# Shaping a two-helix minibinder against mussel SOCS5

The surface this binder covers is largely helical and rich in hydrophobic side chains, with some polar residues among them and loops alongside. It belongs to SOCS5 from the blue mussel, Mytilus edulis, and the sequence used may be just one domain of that protein.

Target sequence: MPWFLCTAAIMLLQHGVDPKWYKIGDVLHQLQEHFRFYRFFHGDYNCIEEETFLTTFLAAGYDLTVSDMNCCKEYFDRSNTDIFKIMHDYSRPSSLKHLVRAKIRNHIRSVNMDTSVFPVIDKLTLPTILQDFLKLYDVSPSDMTSMICYKDSPINRH

The binder is a 63-residue chain folded into two helices.

Starting binder sequence: GKLKELLKKVFKLDSDVLKKLRKVEAKMGDSPESIKEAKKEMKKAVDEYEKKMEKIIKEIKAA

Backbone model:
């Protein structure tokens, strides 16, 4: 379940959804509830998909607050140290590279009237590595289809 | 627009499946048989959710 929510949400963020439309604390609370049911089914849990979603959410330009850090501590135990590391890294001043990406994506979003930014990025005369960077492919998978078709999803491992 | 509506659908589907899972959990007894039946019912709800989410992901790719 968190893996399917994360897949769709990651793709929407890559395609240009504004992360500031959501409070990250509400998303974290909902993910925690998914973890509870996952543990009920399978016992242990790995947070890779949630880490990828969180990184993508922040890389897309979400402005992290102190209140958001407190929500993270409330919803996840210390065994999820990579979650805390991601949040801490993004609580620091943003790099120029990150700020430029966020600004370019915001501009495309403002003129695209909430449609995918990918067609505009594809038309830019840029090397593939820079197009991929604008699509957030440096922090999240470029092929999310494999995550949907993953037959070893925790719910389906019976 | 289109992406904002898709995101609303994603979170709506997620909220709906969680409600179904909580209802099954509330009815679950303590016996191994009751737990097995609850997991079976929860799996049906998750499978339905999975199919609906696959449609949304295809819509995102078409956007």
């Amino acid at each position: 379940m968190p893996w399917f929510l994360c897949t769709a949400a990651i793709m929407l963020l890559q395609h240009g959804v504004d992360p500031k439309w959501y409070k990250i604390g509400d998303v974290l609370h909902q993910l925690q509830e998914h973890f509870r049911f996952y543990r009920f089914f399978h016992g242990d849990y790995n947070c890779i998909e949630e880490e990828t979603f969180l990184t993508t959410f922040l890389a897309a330009g979400y402005d992290l607050t102190v209140s958001d850090m407190n929500c993270c501590k409330e919803y996840f135990d210390r065994s999820n140290t990579d979650i805390f590391k991601i949040m801490h890294d993004y609580s620091r001043p943003s790099s120029l590279k990150h700020l430029v990406r966020a600004k370019i994506r915001n501009h495309i979003r403002s003129v695209n009237m909430d449609t995918s930014v990918f067609p505009v990025i594809d038309k830019l005369t840029l090397p593939t590595i820079l197009q991929d960077f604008l699509k957030l492919y440096d922090v999240s998978p470029s092929d999310m289809t494999s995550m949907i078709c993953y037959k070893d999803s925790p719910i389906n491992r019976h | 627009g289109k992406l904002k509506e898709l995101l609303k659908k994603v979170f709506k589907l997620d909220s709906d499946v969680l409600k179904k899972l909580r209802k099954v959990e509330a009815k679950m007894g303590d016996s191994p048989e009751s737990i097995k039946e609850a997991k079976k019912e929860m799996k049906k709800a998750v499978d339905e959710y999975e199919k609906k989410m696959e449609k949304i992901i295809k819509e995102i790719k078409a956007a």

All structures here are models, and the effects on binding are predicted from them rather than measured. Each candidate adds a mutation to the parent sequence, meaning the best design so far, and is compared with it.

## V17A

Q: The binder's V17, in the first helix, makes no lasting contact with the target. With V17A, is binding tightened or loosened?

A: Seemingly neither, in the prediction. Alanine makes no lasting contact either, so trimming the side chain presumably costs the interface nothing. The parent sequence keeps valine.

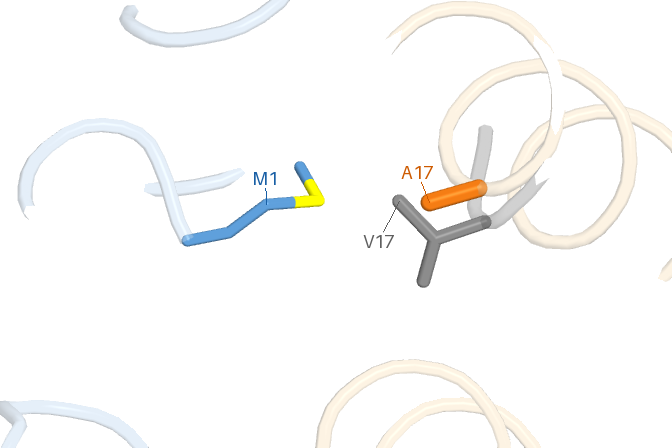
V17A near the target's M1, with the old side chain in gray, the new one in orange and target residues in blue. Here and below, any dashes link polar atoms that lie close in one sampled model; the text goes by what most predictions agree on, which may be fewer bonds.

## K43H

Q: K43, in the binder's second helix, only grazes the target's F41. Will the target be bound less tightly after K43H?

A: No, it is predicted to be bound about equally tightly. Histidine rests more fully against F41, but that seems to add too little to matter. Lysine stays.

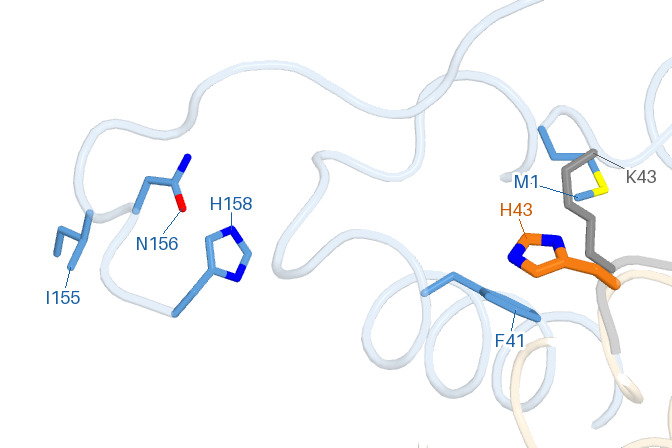
K43H with the target's M1, F41, I155, N156 and H158.

## V46I

Q: V46, in the binder's second helix, touches the target's M1. What happens to binding when the binder carries V46I?

A: Predicted binding stays level. Isoleucine, larger by one carbon, keeps the contact with M1 and also reaches the target's F41, with no evident benefit. The parent sequence is unchanged.

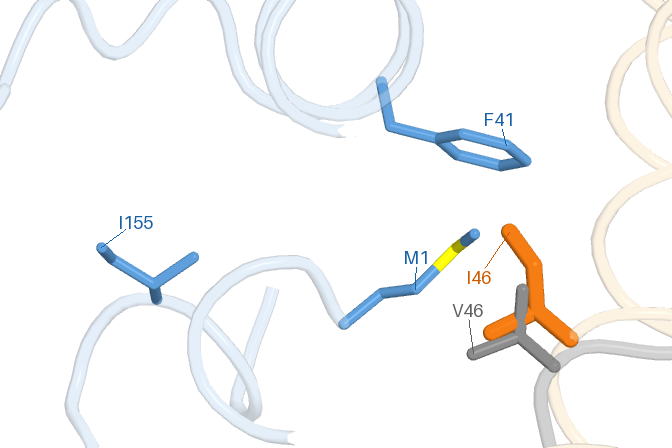
V46I with the target's M1, F41 and I155.

## L18F

Q: L18, in the binder's first helix, lies against the target's E33, H34 and F37. With L18F, is binding tightened or loosened?

A: Tightened, according to the model. Phenylalanine meets the same residues, and the binder's M42 now reaches F37 too. A broad, flat ring probably fits beside the target's histidine and phenylalanine rings better than leucine does. L18F enters the parent sequence.

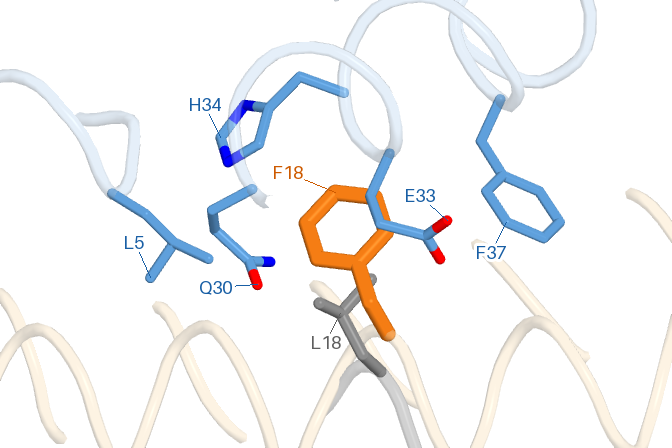
L18F with the target's L5, Q30, E33, H34 and F37.

## D14I

Q: D14, a turn away from F18 on the binder, hydrogen-bonds to the target's Q30 and H34 and touches its L5. Will the target be bound less tightly after D14I?

A: Yes, less tightly, the model predicts. Isoleucine retains only a contact with Q30, and the binder's M42 loses the target's F37. A hydrocarbon side chain cannot accept hydrogen bonds, so it likely leaves Q30 and H34 without a polar partner. Aspartate stays.

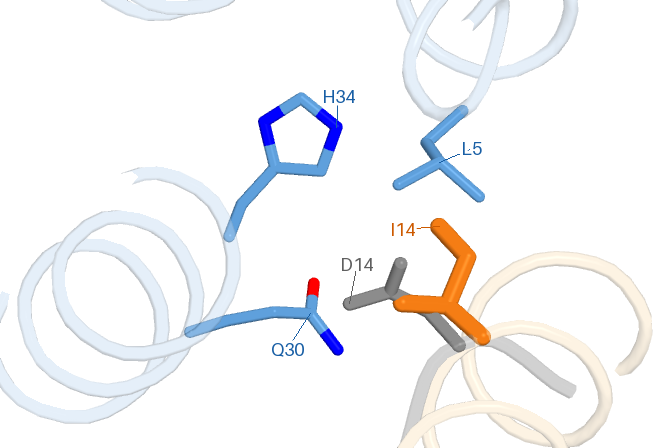
D14I with the target's L5, Q30 and H34.

## V10I

Q: V10, in the binder's first helix, sits against the target's A8. What happens to binding when the binder carries V10I?

A: Binding is expected to deteriorate. Isoleucine touches the target's L5 and A9 as well as A8, but the binder's M53 loses its own contact with A8. The extra bulk may crowd a spot that valine already fills, so a wider reach need not mean a better fit. Valine stays.

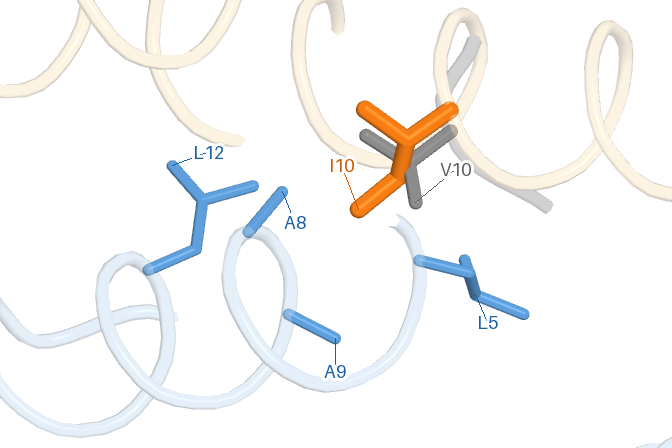
V10I with the target's L5, A8, A9 and L12.

## F18M

Q: The binder's F18 lies against the target's E33, H34 and F37. With F18M, is binding tightened or loosened?

A: Loosened, by the look of the prediction. Methionine has the same neighbours, so the contacts alone do not explain the drop. Since phenylalanine outperforms both leucine and methionine here, the shape and rigidity of its ring probably matter more than hydrophobicity alone. F18 is retained.

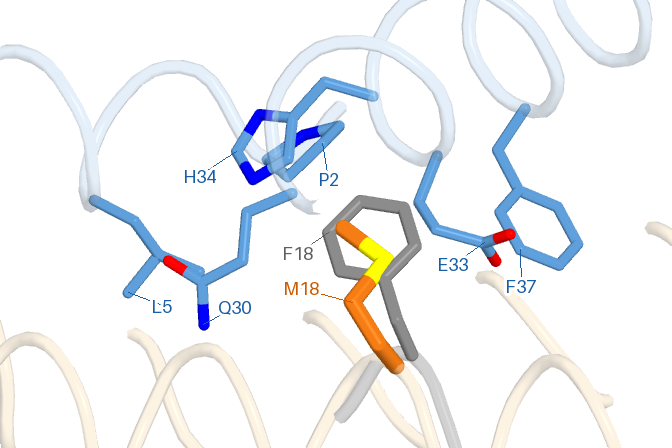
F18M with the target's P2, L5, Q30, E33, H34 and F37.

## M53Q

Q: M53, in the binder's second helix, touches the target's A8. Will the target be bound less tightly after M53Q?

A: No, it is predicted to be bound more tightly. Glutamine keeps that contact and adds a hydrogen bond to the backbone of A8. Elsewhere, the binder's K39 and K43 settle against the target's F41. Glutamine is about as long as methionine, and its amide tip likely satisfies a backbone group near the start of a target helix, where such groups often lack partners. The parent sequence becomes L18F + M53Q.

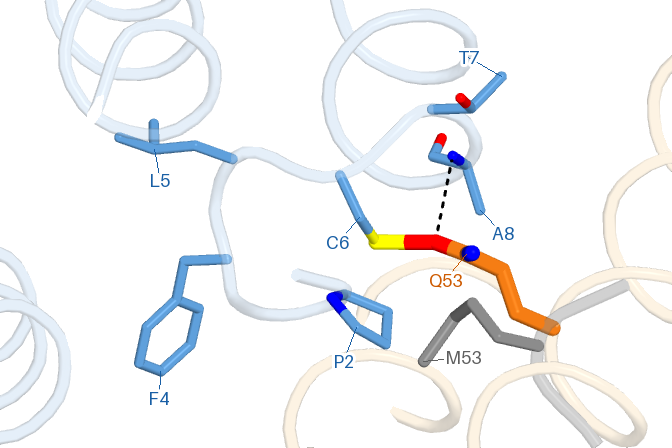
M53Q with the target's P2, F4, L5, C6, T7 and A8.

## F11Y

Q: F11, in the binder's first helix, contacts the target's aromatic Y22 and F53. What happens to binding when the binder carries F11Y?

A: Computed binding stays level. Tyrosine holds no lasting contact, while the binder's L3 and L7 trade some target partners for others. That rearrangement may offset the loss, or the original ring contacts may contribute little. Phenylalanine stays.

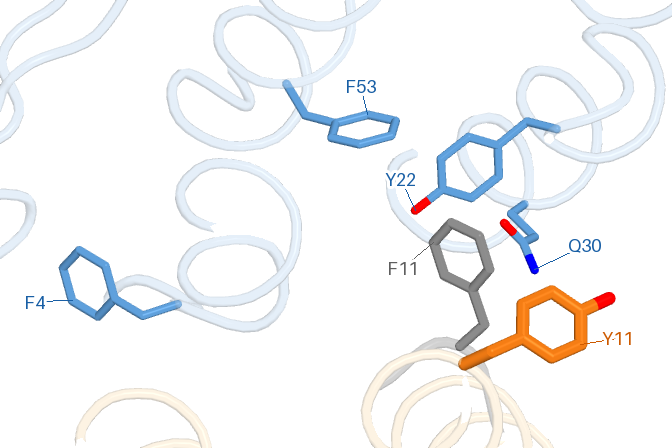
F11Y with the target's F4, Y22, Q30 and F53.

## E25W

Q: E25, late in the binder's first helix, forms a salt bridge with the target's R36 and leans on its F37. With E25W, is binding tightened or loosened?

A: Loosened, the model suggests. Tryptophan touches the target's F37 and F40, but the salt bridge is gone, and the binder's K43 slips off the target's F41. The added hydrophobic contact apparently cannot replace the pairing of opposite charges. Glutamate stays.

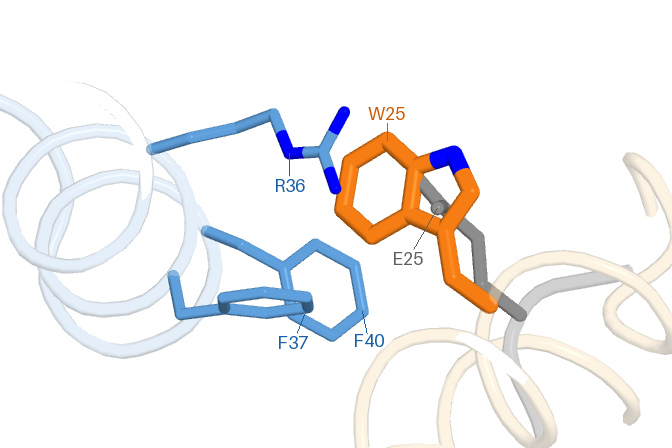
E25W with the target's R36, F37 and F40.

## E50P

Q: E50, in the binder's second helix, has no lasting target contact in the current parent sequence. Will the target be bound less tightly after E50P?

A: No, about equally tightly in the prediction. Proline makes no lasting contact either, though several contacts shift elsewhere. Proline usually strains a helix, so this tolerance is surprising and says little about how well the binder would fold. The mutation is not kept.

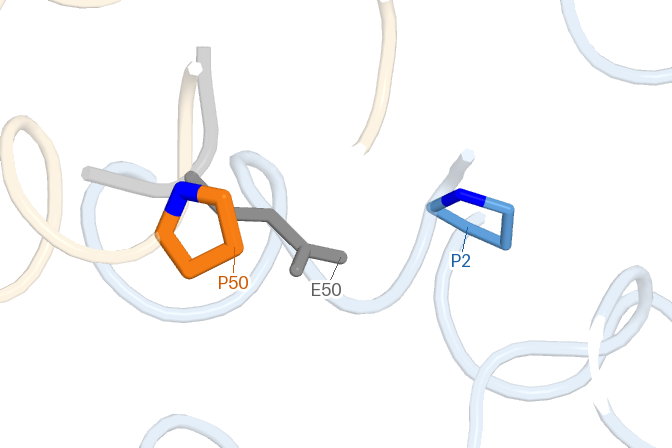
E50P near the target's P2.

## L3D

Q: L3, at the start of the binder's first helix, touches the target's L12, H15, T115 and S116. What happens to binding when the binder carries L3D?

A: Predicted binding stays level. Aspartate retains only the contact with L12, and the binder's G1 loses its backbone hydrogen bond to the target's D114. This end of the interface probably bears little of the load. Leucine remains in the parent sequence.

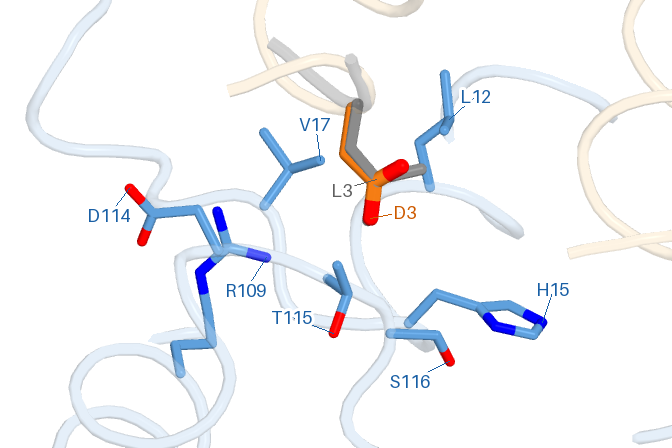
L3D with the target's L12, H15, V17, R109, D114, T115 and S116.

## E50F

Q: The binder's E50 still has no steady partner on the target. With E50F, is binding tightened or loosened?

A: Loosened, going by the model. The new ring meets the target's F4, and the binder's Q53 gains the target's L5, but the binder's K39 and K43 both lose the target's F41. A bulky, rigid side chain here may nudge the second helix out of position. Glutamate stays.

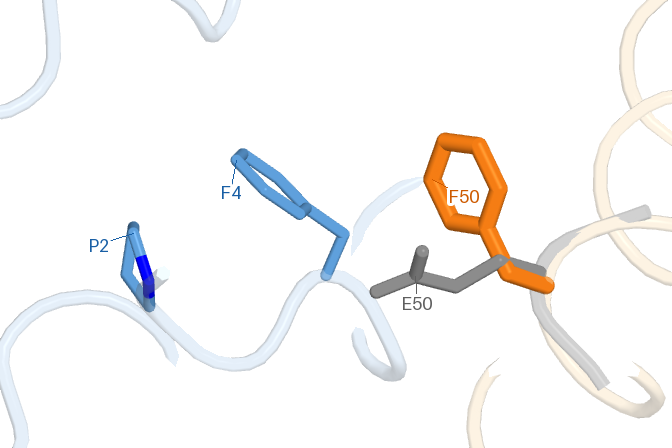
E50F with the target's P2 and F4.

## V46I on L18F + M53Q

Q: In the current parent sequence, the binder's V46 has no lasting target contact. Will the target be bound less tightly after V46I?

A: No, more tightly, the model predicts. Isoleucine now rests against the target's W3, whereas in the starting design the same mutation reached M1 and F41 to no effect. L18F and M53Q may have altered how the target's N-terminal loop lies, bringing the tryptophan within reach. A mutation's value can depend on what surrounds it. The parent sequence becomes L18F + V46I + M53Q.

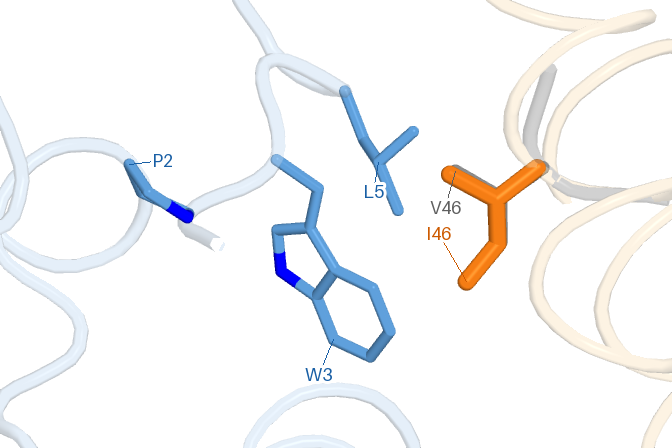
V46I with the target's P2, W3 and L5.

## E50M

Q: With I46 in place, the binder's E50 hydrogen-bonds to the backbone of the target's F4. What happens to binding when the binder carries E50M?

A: Binding is expected to stay level. Methionine gives up the hydrogen bond and lies against the target's F4 and L5, apparently an even trade. Its flexible chain may be easier to accommodate than the phenylalanine ring, although the parent sequence differs too. Glutamate stays.

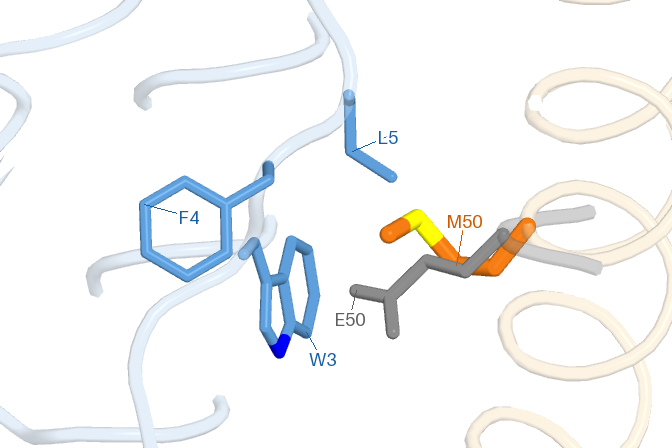
E50M with the target's W3, F4 and L5.

## Q53S

Q: The binder's Q53 now hydrogen-bonds to the target's backbone at F4, T7 and A8, and nestles against T7 and A8. With Q53S, is binding tightened or loosened?

A: Loosened, and by a large margin in the prediction. Serine keeps the hydrogen bond to F4 and touches that residue, but loses T7 and A8. The binder's I46 also leaves the target's W3, and its F18 and Y49 lose their links to the target's L5. Methionine has length and serine has polarity, but this site seems to need both, as glutamine provides. Q53 is retained.

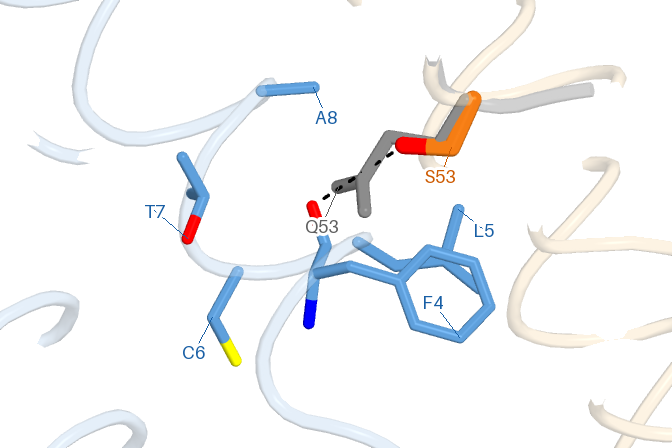
Q53S with the target's F4, L5, C6, T7 and A8.

## E50N

Q: The binder's E50 is hydrogen-bonded to the backbone of the target's F4. Will the target be bound less tightly after E50N?

A: No, computed binding is about equally tight. The shorter asparagine only brushes the target's F4 and L5. As with methionine, losing the hydrogen bond has no clear cost, which suggests it is dispensable. The parent sequence is unchanged.

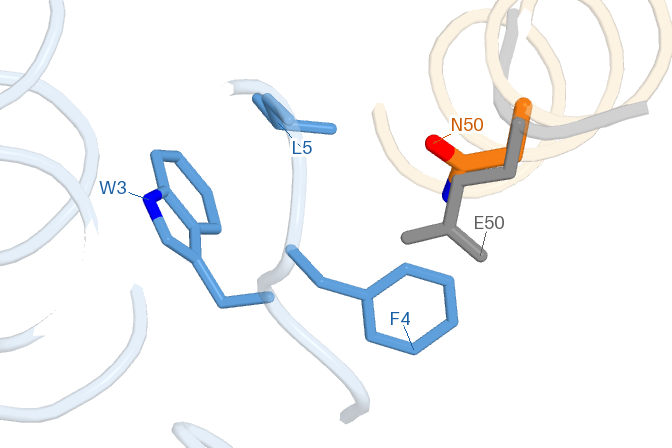
E50N with the target's W3, F4 and L5.

## The resulting binder

The best design overall is L18F + V46I + M53Q, which is predicted to bind far better than the starting design.

Final binder sequence: GKLKELLKKVFKLDSDVFKKLRKVEAKMGDSPESIKEAKKEMKKAIDEYEKKQEKIIKEIKAA

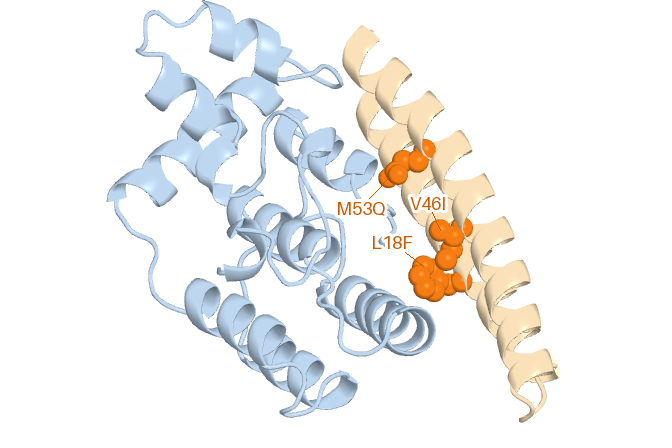
The whole final complex, with the target in pale blue, the binder in pale orange and the side chains that differ from the start as orange spheres.

## What this target wants from a binder

Along the binder's first helix, the predictions favor an aromatic ring at position 18, set against the target's L5, E33, H34 and F37. They favor polar partners on either side of it: aspartate at 14 for the target's Q30 and H34, and glutamate at 25 for its R36. At position 10, valine is preferred to the larger isoleucine.

Along the second helix, they favor glutamine at 53, long and polar enough to hydrogen-bond with the target's backbone at F4, T7 and A8. With F18 and Q53 present, they also favor isoleucine at 46, against the target's W3. The binder's L7, L21, R22, M42, I57 and I60 make further contacts in the model, but their importance is untested.

Binder positions 3, 11, 17 and 43 each tolerate the substitution tried, and position 50 accepts several, though not phenylalanine. The predictions argue against shortening Q53 to serine, giving up the ring at 18, or trading the acids at 14 and 25 for hydrophobic bulk. Even on this largely hydrophobic surface, they favor a close fit and well-placed polar groups over simply touching more of the target.